Client: Which surface does this minibinder cover? The target is an Imm50 immunity protein from a polymorphic toxin system.

Target: MAYTALVKRLDPQIEEEVIIEIEGIEFTGFAFICPYKIEVGKSYPVSIGFTILNELMIREIQGEKKEIERIGLGYEYYIRGLLHEDKIDAGLVFTDEDEYFFDYPELMDKYIEIKVDRISIEFLRTTTD

Starting binder: MSERERRAEFRRLLKRLRRGEGGPSFADRMRLILRVAEIADASELRILLKLAYLLRDRYRAEVRSEANRELYERVRRALVEKIESQ

Consultant: It covers strands and loops bearing the target's hydrophobic F30, F32, I33 and L53, beside the acidic E97, D98 and E99. Binder helix 3 makes most of the contacts, helped by helix 1. All structures and binding effects here are computed, not measured, and may be mistaken.

Client: The first round mutates the binder with S43R and I47V, both in helix 3. S43 has no stable partner, and I47 rests on target D98.

Consultant: Predicted binding is stronger, so this becomes the parent sequence. V47 still meets D98, while R43 forms a salt bridge with target E99 and a hydrogen bond to the E97 backbone. Positive charge plausibly suits this acidic loop, though neither mutation is tested alone.

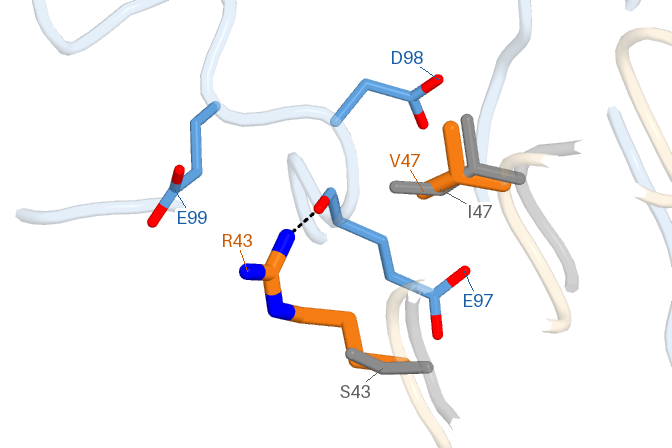
S43R and I47V near target E97, D98 and E99, with old side chains gray, new ones orange and target residues blue. In every panel, a dashed line is a polar contact in that particular model; the discussion ignores those that don't recur across predictions.

Client: What about R46Q, Y53F and R58K? R46 contacts target F32 and E122, Y53 lies against E16, F30 and F32, and R58 touches L53 and hydrogen-bonds to N54.

Consultant: That ranks far lower. The E122 salt bridge, F30 contact and N54 hydrogen bond disappear, and binder R43 lets go of E99. The losses probably add up.

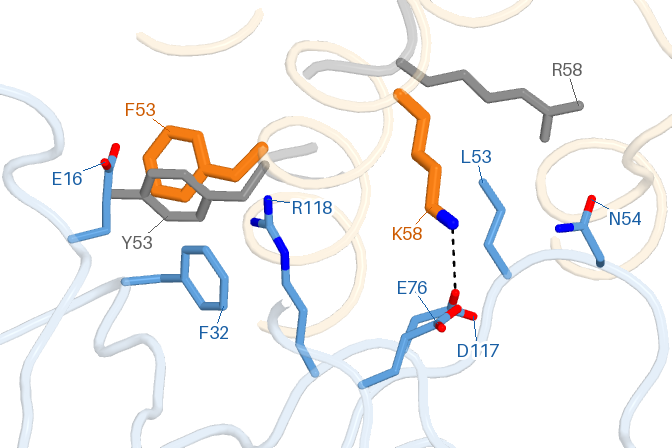
Y53F and R58K with target E16, F32, L53 and N54.

Client: And L51I, R56Q and R58M? L51 grazes target L53, R56 pairs with E16, and R58 reaches L53 and N54.

Consultant: The modelled interaction gets much weaker. I51 and M58 both lie against target L53, but that apparently cannot offset losing the polar links to E16 and N54.

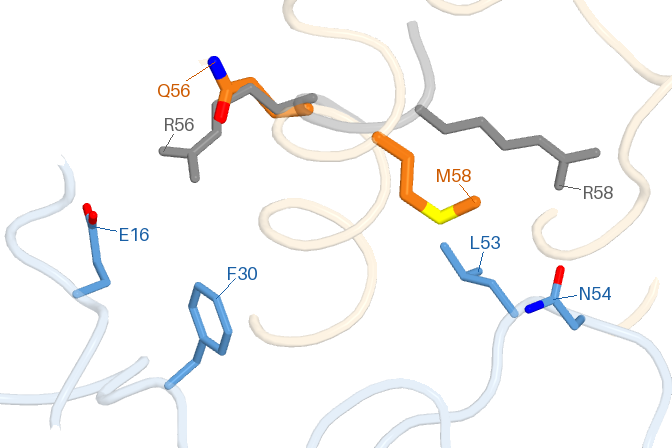
R58M and R56Q with target E16, F30, L53 and N54.

Client: Next come R11E, V47I and R58L. R11, in helix 1, pairs with target E99, V47 touches D98, and R58 has those same partners.

Consultant: This ranks lower. I47 keeps D98, L58 only brushes target L53, and E11 finds no lasting partner. An acid facing the acidic loop is a likely cost.

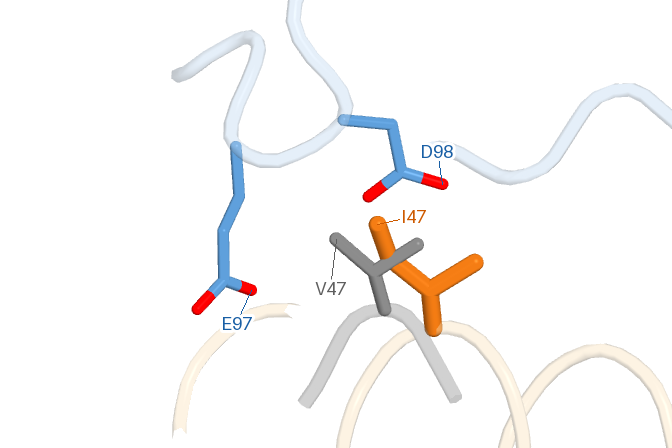
V47I beside target E97 and D98.

Client: How do R43M, V47Y and Y53W fare? The old residues contact target E97 and E99, D98, and E16, F30 and F32, respectively.

Consultant: Predicted binding is far weaker, with no reliable arrangement of the complex. Removing a charge while adding two bulky rings may spoil the fit.

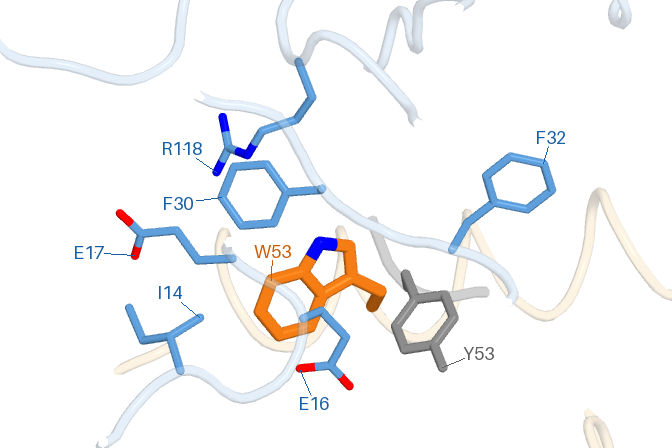
Y53W with target E16, F30 and F32.

Client: Consider R46I, K50R and Y53F. All three old residues touch target F32. R46 also pairs with E122, while K50 meets S120 and pairs with E97 and D98.

Consultant: The variant ranks much lower and cannot be placed confidently. Two mutations are conservative, but altering three neighbours of F32 together may be too disruptive.

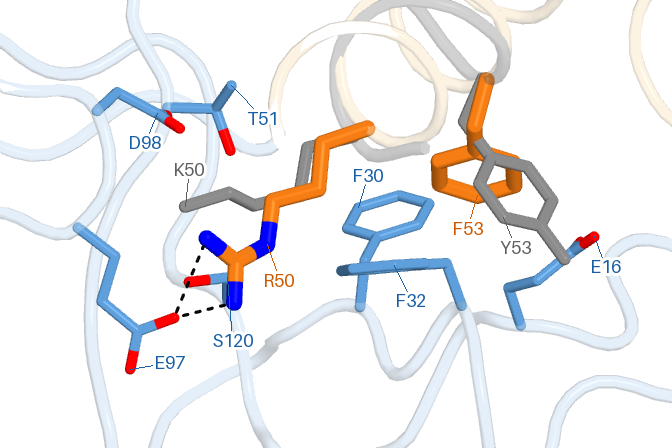
K50R and Y53F with target F30, F32, E97 and D98.

Client: What of R18L, R46M and K50V? R18, in helix 1, pairs with target D98 and hydrogen-bonds to Y100, while R46 and K50 pair with E122, E97 and D98.

Consultant: The modelled interaction becomes far weaker, and the binder's position is uncertain. Hydrophobic replacements cannot form those salt bridges, which probably matters.

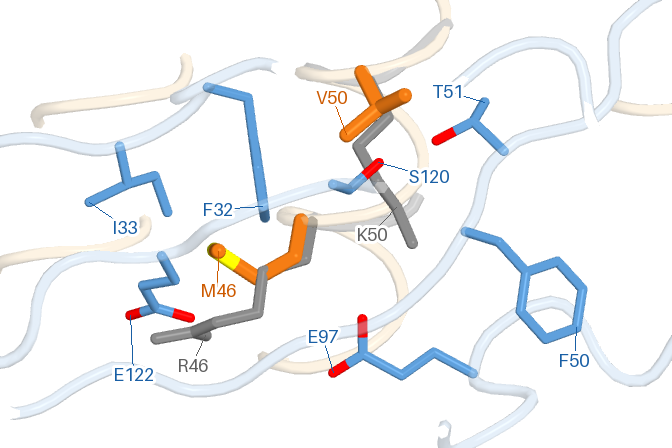
K50V and R46M, laid onto the parent's pose, with target F32, E97 and E122.

Client: Suppose we take R18Y, R46K and Y53E, changing the residues at target D98 and Y100, at F32 and E122, and at E16, F30 and F32.

Consultant: Predicted binding is much weaker, and the binder docks differently. Y18 moves to target F102, P105 and M108, while K46 and E53 lack stable partners. An acid seems ill suited to the phenylalanines and E16.

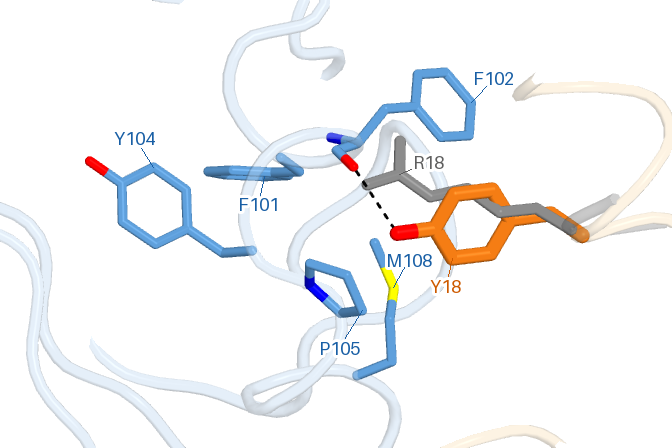
R18Y, with the old binder laid onto the new pose, near target F102, P105 and M108.

Client: How about F10Y, R11K and K50Q? F10 has no consistent contact, R11 pairs with target E99, and K50 meets F32, S120, E97 and D98.

Consultant: This ranks higher and becomes the parent sequence. Y10 grazes D98 and K11 keeps E99. Q50 trades salt bridges for hydrogen bonds to target T51 and S120, while binder R18 gains hydrogen bonds to the I52 and L53 backbone. A neutral amide may suit those two hydroxyl residues, although the mutations share the credit.

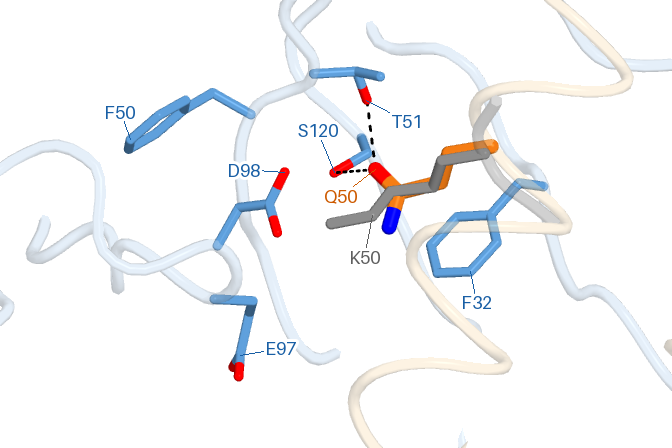
K50Q with target F32, T51, E97, D98 and S120.

Client: Then L49M and Y53L? L49 covers target F32 and I33, and Y53 covers E16, F30 and F32.

Consultant: Predicted binding is about the same, so the parent sequence stays. M49 keeps only F32, but the new leucine retains all of tyrosine's partners. Hydrophobic coverage apparently suffices there, without a ring.

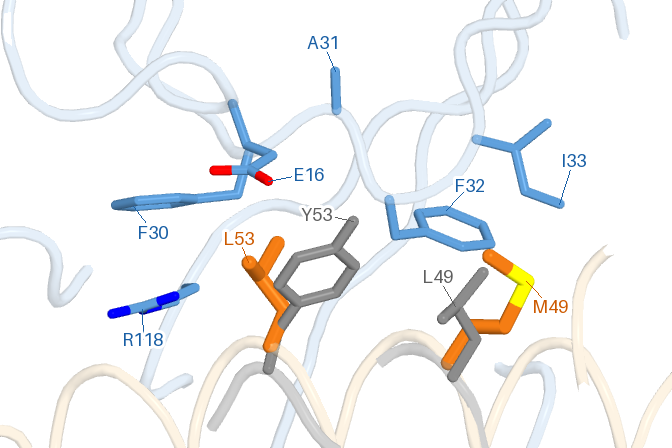
Y53L and L49M with target E16, F30, F32 and I33.

Client: What happens with V47I, L54I and V80L? V47 skims target E97 and D98, L54 touches T51, L53, D117 and R118, and V80, in helix 5, has no regular partner.

Consultant: The modelled interaction gets stronger, and all three enter the parent sequence. I47 sits more fully against E97 and D98, I54 keeps its partners except D117, and L80 brushes I33. A snugger fit is plausible, but I47 also appeared in a lower-ranking combination, so it guarantees nothing.

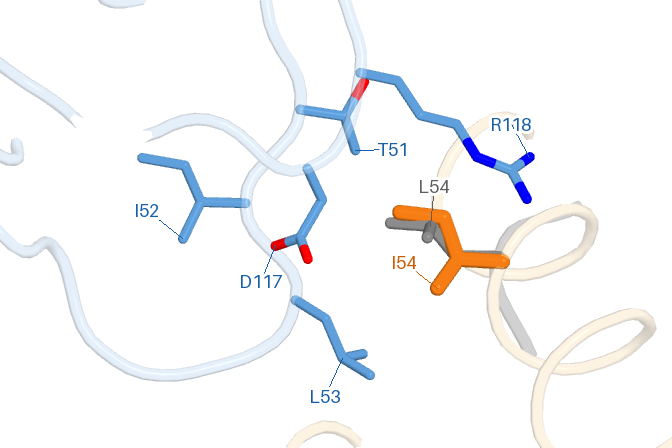
L54I with target T51, L53, D117 and R118.

Client: R43S, Q50K and I54L restore starting residues. R43 pairs with target E99, Q50 hydrogen-bonds to T51 and S120, and I54 touches T51, L53 and R118.

Consultant: Together they rank far lower. K50 regains E97 and L54 regains D117, but the hydrogen bonds go, and both binder positions 43 and 11 lose E99. Those lost links probably outweigh the recovered ones.

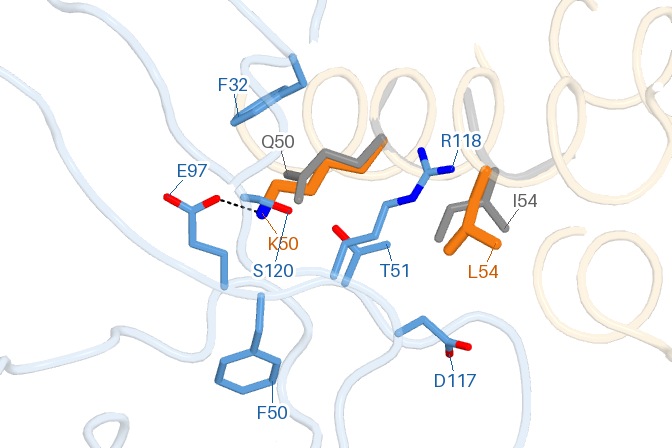
Q50K and I54L with target T51, E97, D117 and S120.

Client: And L49F, Q50E and L80G? L49 rests on target F32 and I33, Q50 bonds to T51 and S120, and L80 just reaches I33.

Consultant: Predicted binding is far weaker, without a trustworthy pose. The larger ring, the added acid or a helix-destabilizing glycine could each contribute.

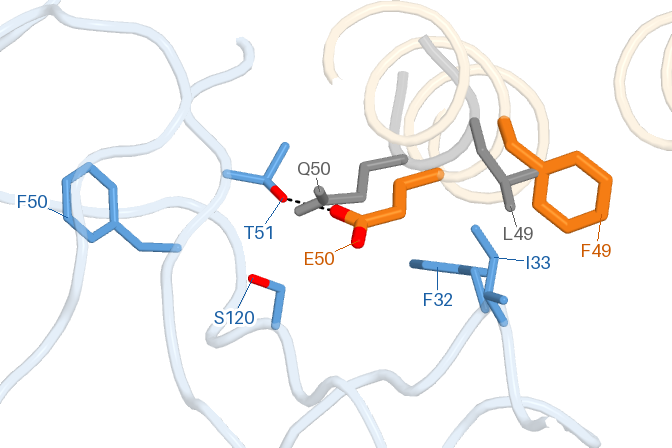
Q50E and L49F with target F32, I33, T51 and S120.

Client: What if Q50E comes with I47V instead? I47 lies against target E97 and D98, and Q50 against F32, T51 and S120.

Consultant: The modelled interaction gets weaker. V47 makes only glancing contact, while E50 keeps glutamine's partners and hydrogen bonds. Looser packing or repulsion from the nearby target acids could explain it.

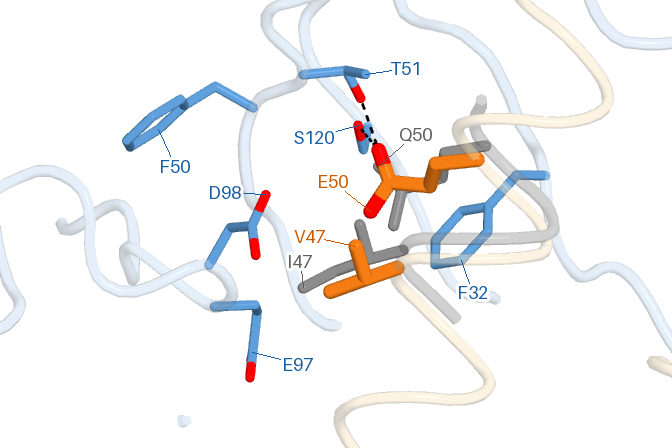
Q50E and I47V with target T51, E97, D98 and S120.

Client: Now R18K, L49M and L51V. R18 links target I52, L53, N54, D98 and Y100, L49 covers F32 and I33, and L51 touches L53.

Consultant: This ranks much lower. K18 keeps D98 and Y100 but loses the hydrogen bonds to the I52–N54 loop. V51 still touches target L53, though binder L55 no longer does, and M49 drops I33. Since L49M was tolerated alongside Y53L, I suspect the other mutations, especially as lysine offers fewer hydrogen-bond donors than arginine.

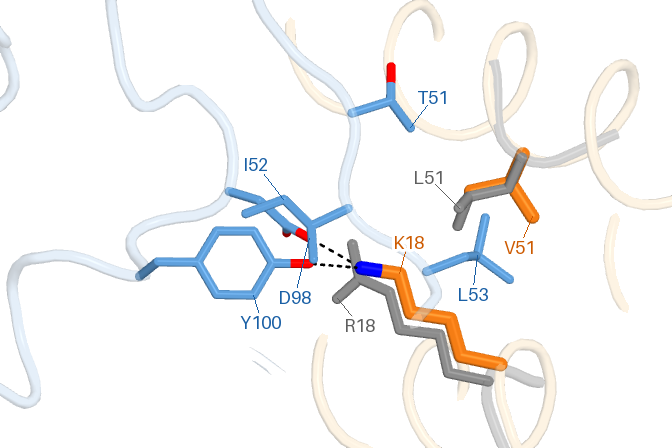
R18K and L51V with target I52, L53, D98 and Y100.

Client: Where do R7F, L49I and D57Q lead? R7 pairs with target E99, L49 covers F32 and I33, and D57 pairs with R118.

Consultant: To much weaker predicted binding, with no dependable placement. Removing the charges behind two separate salt bridges is a likely cause.

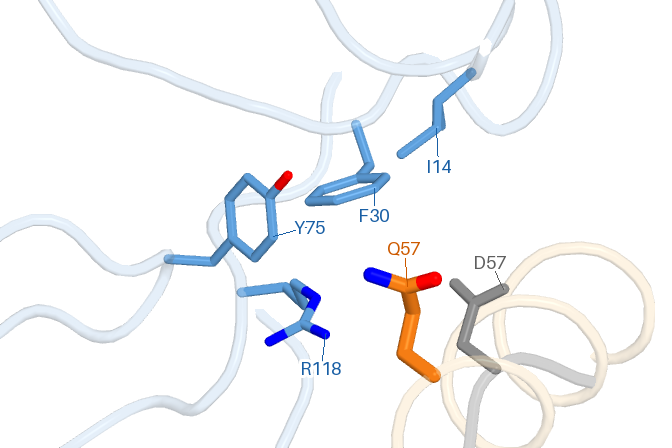
D57Q with target F30, Y75 and R118.

Client: What about L14M and I47F? L14, in helix 1, grazes target D98, and I47 sits against E97 and D98.

Consultant: The pair ranks far lower. M14 has no persistent contact, and F47 exchanges E97 for target T51. The ring may be too bulky, but these contacts hardly explain so large a drop.

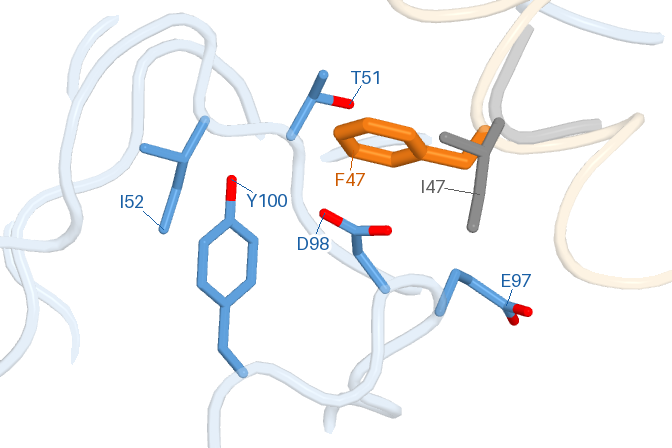
I47F with target T51, E97 and D98.

Client: And I47K, L55Y and R56Y? I47 meets target E97 and D98, L55 touches L53, and R56 pairs with E16.

Consultant: The modelled interaction gets far weaker, and no pose is convincing. Lysine looks suitable beside acids, but lost packing, added bulk and the missing E16 partner may outweigh that.

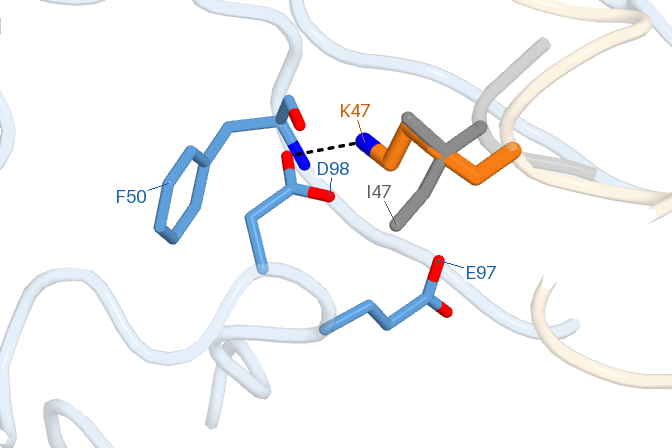
I47K with target F50, E97 and D98.

Client: Which design is best overall?

Consultant: The parent sequence carrying F10Y, R11K, S43R, K50Q, L54I and V80L, with I47 restored. It ranks far higher than the start, and its predicted interface is confident.

Final binder: MSERERRAEYKRLLKRLRRGEGGPSFADRMRLILRVAEIADARELRILLQLAYILRDRYRAEVRSEANRELYERVRRALLEKIESQ

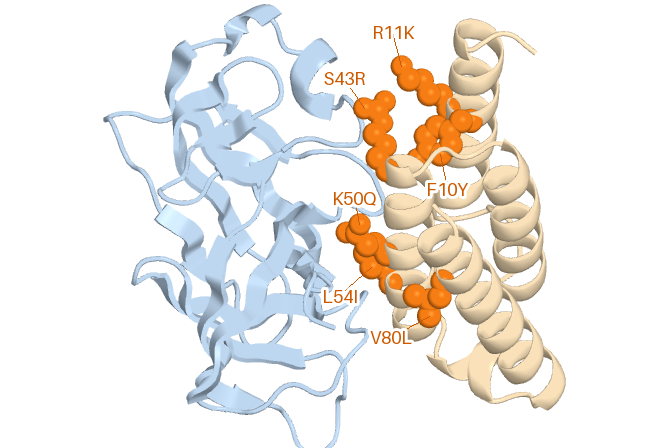
The final complex, with the target pale blue, the binder pale orange and side chains that differ from the start as orange spheres.

Client: So what does this target want from a binder?

Consultant: The predictions favor a hydrophobic centre surrounded by matched polar groups. Binder L49 and tyrosine or leucine at 53 cover the target's F30, F32 and I33 patch. L51, I54 and L55 surround target L53, and I47 fits against E97 and D98. Glutamine at 50 hydrogen-bonds to target T51 and S120.

Around these, they favor positive residues at binder positions 7, 11 and 43 facing target E99, and arginine at 18 joining D98 and Y100 to the I52–N54 loop. Binder R46, R56 and D57 pair with target E122, E16 and R118.

They disfavor acids at binder positions 11, 50 and 53, aromatic rings at 47, and removing the charged partners. Because every round combines mutations, these are patterns in the predictions rather than isolated effects.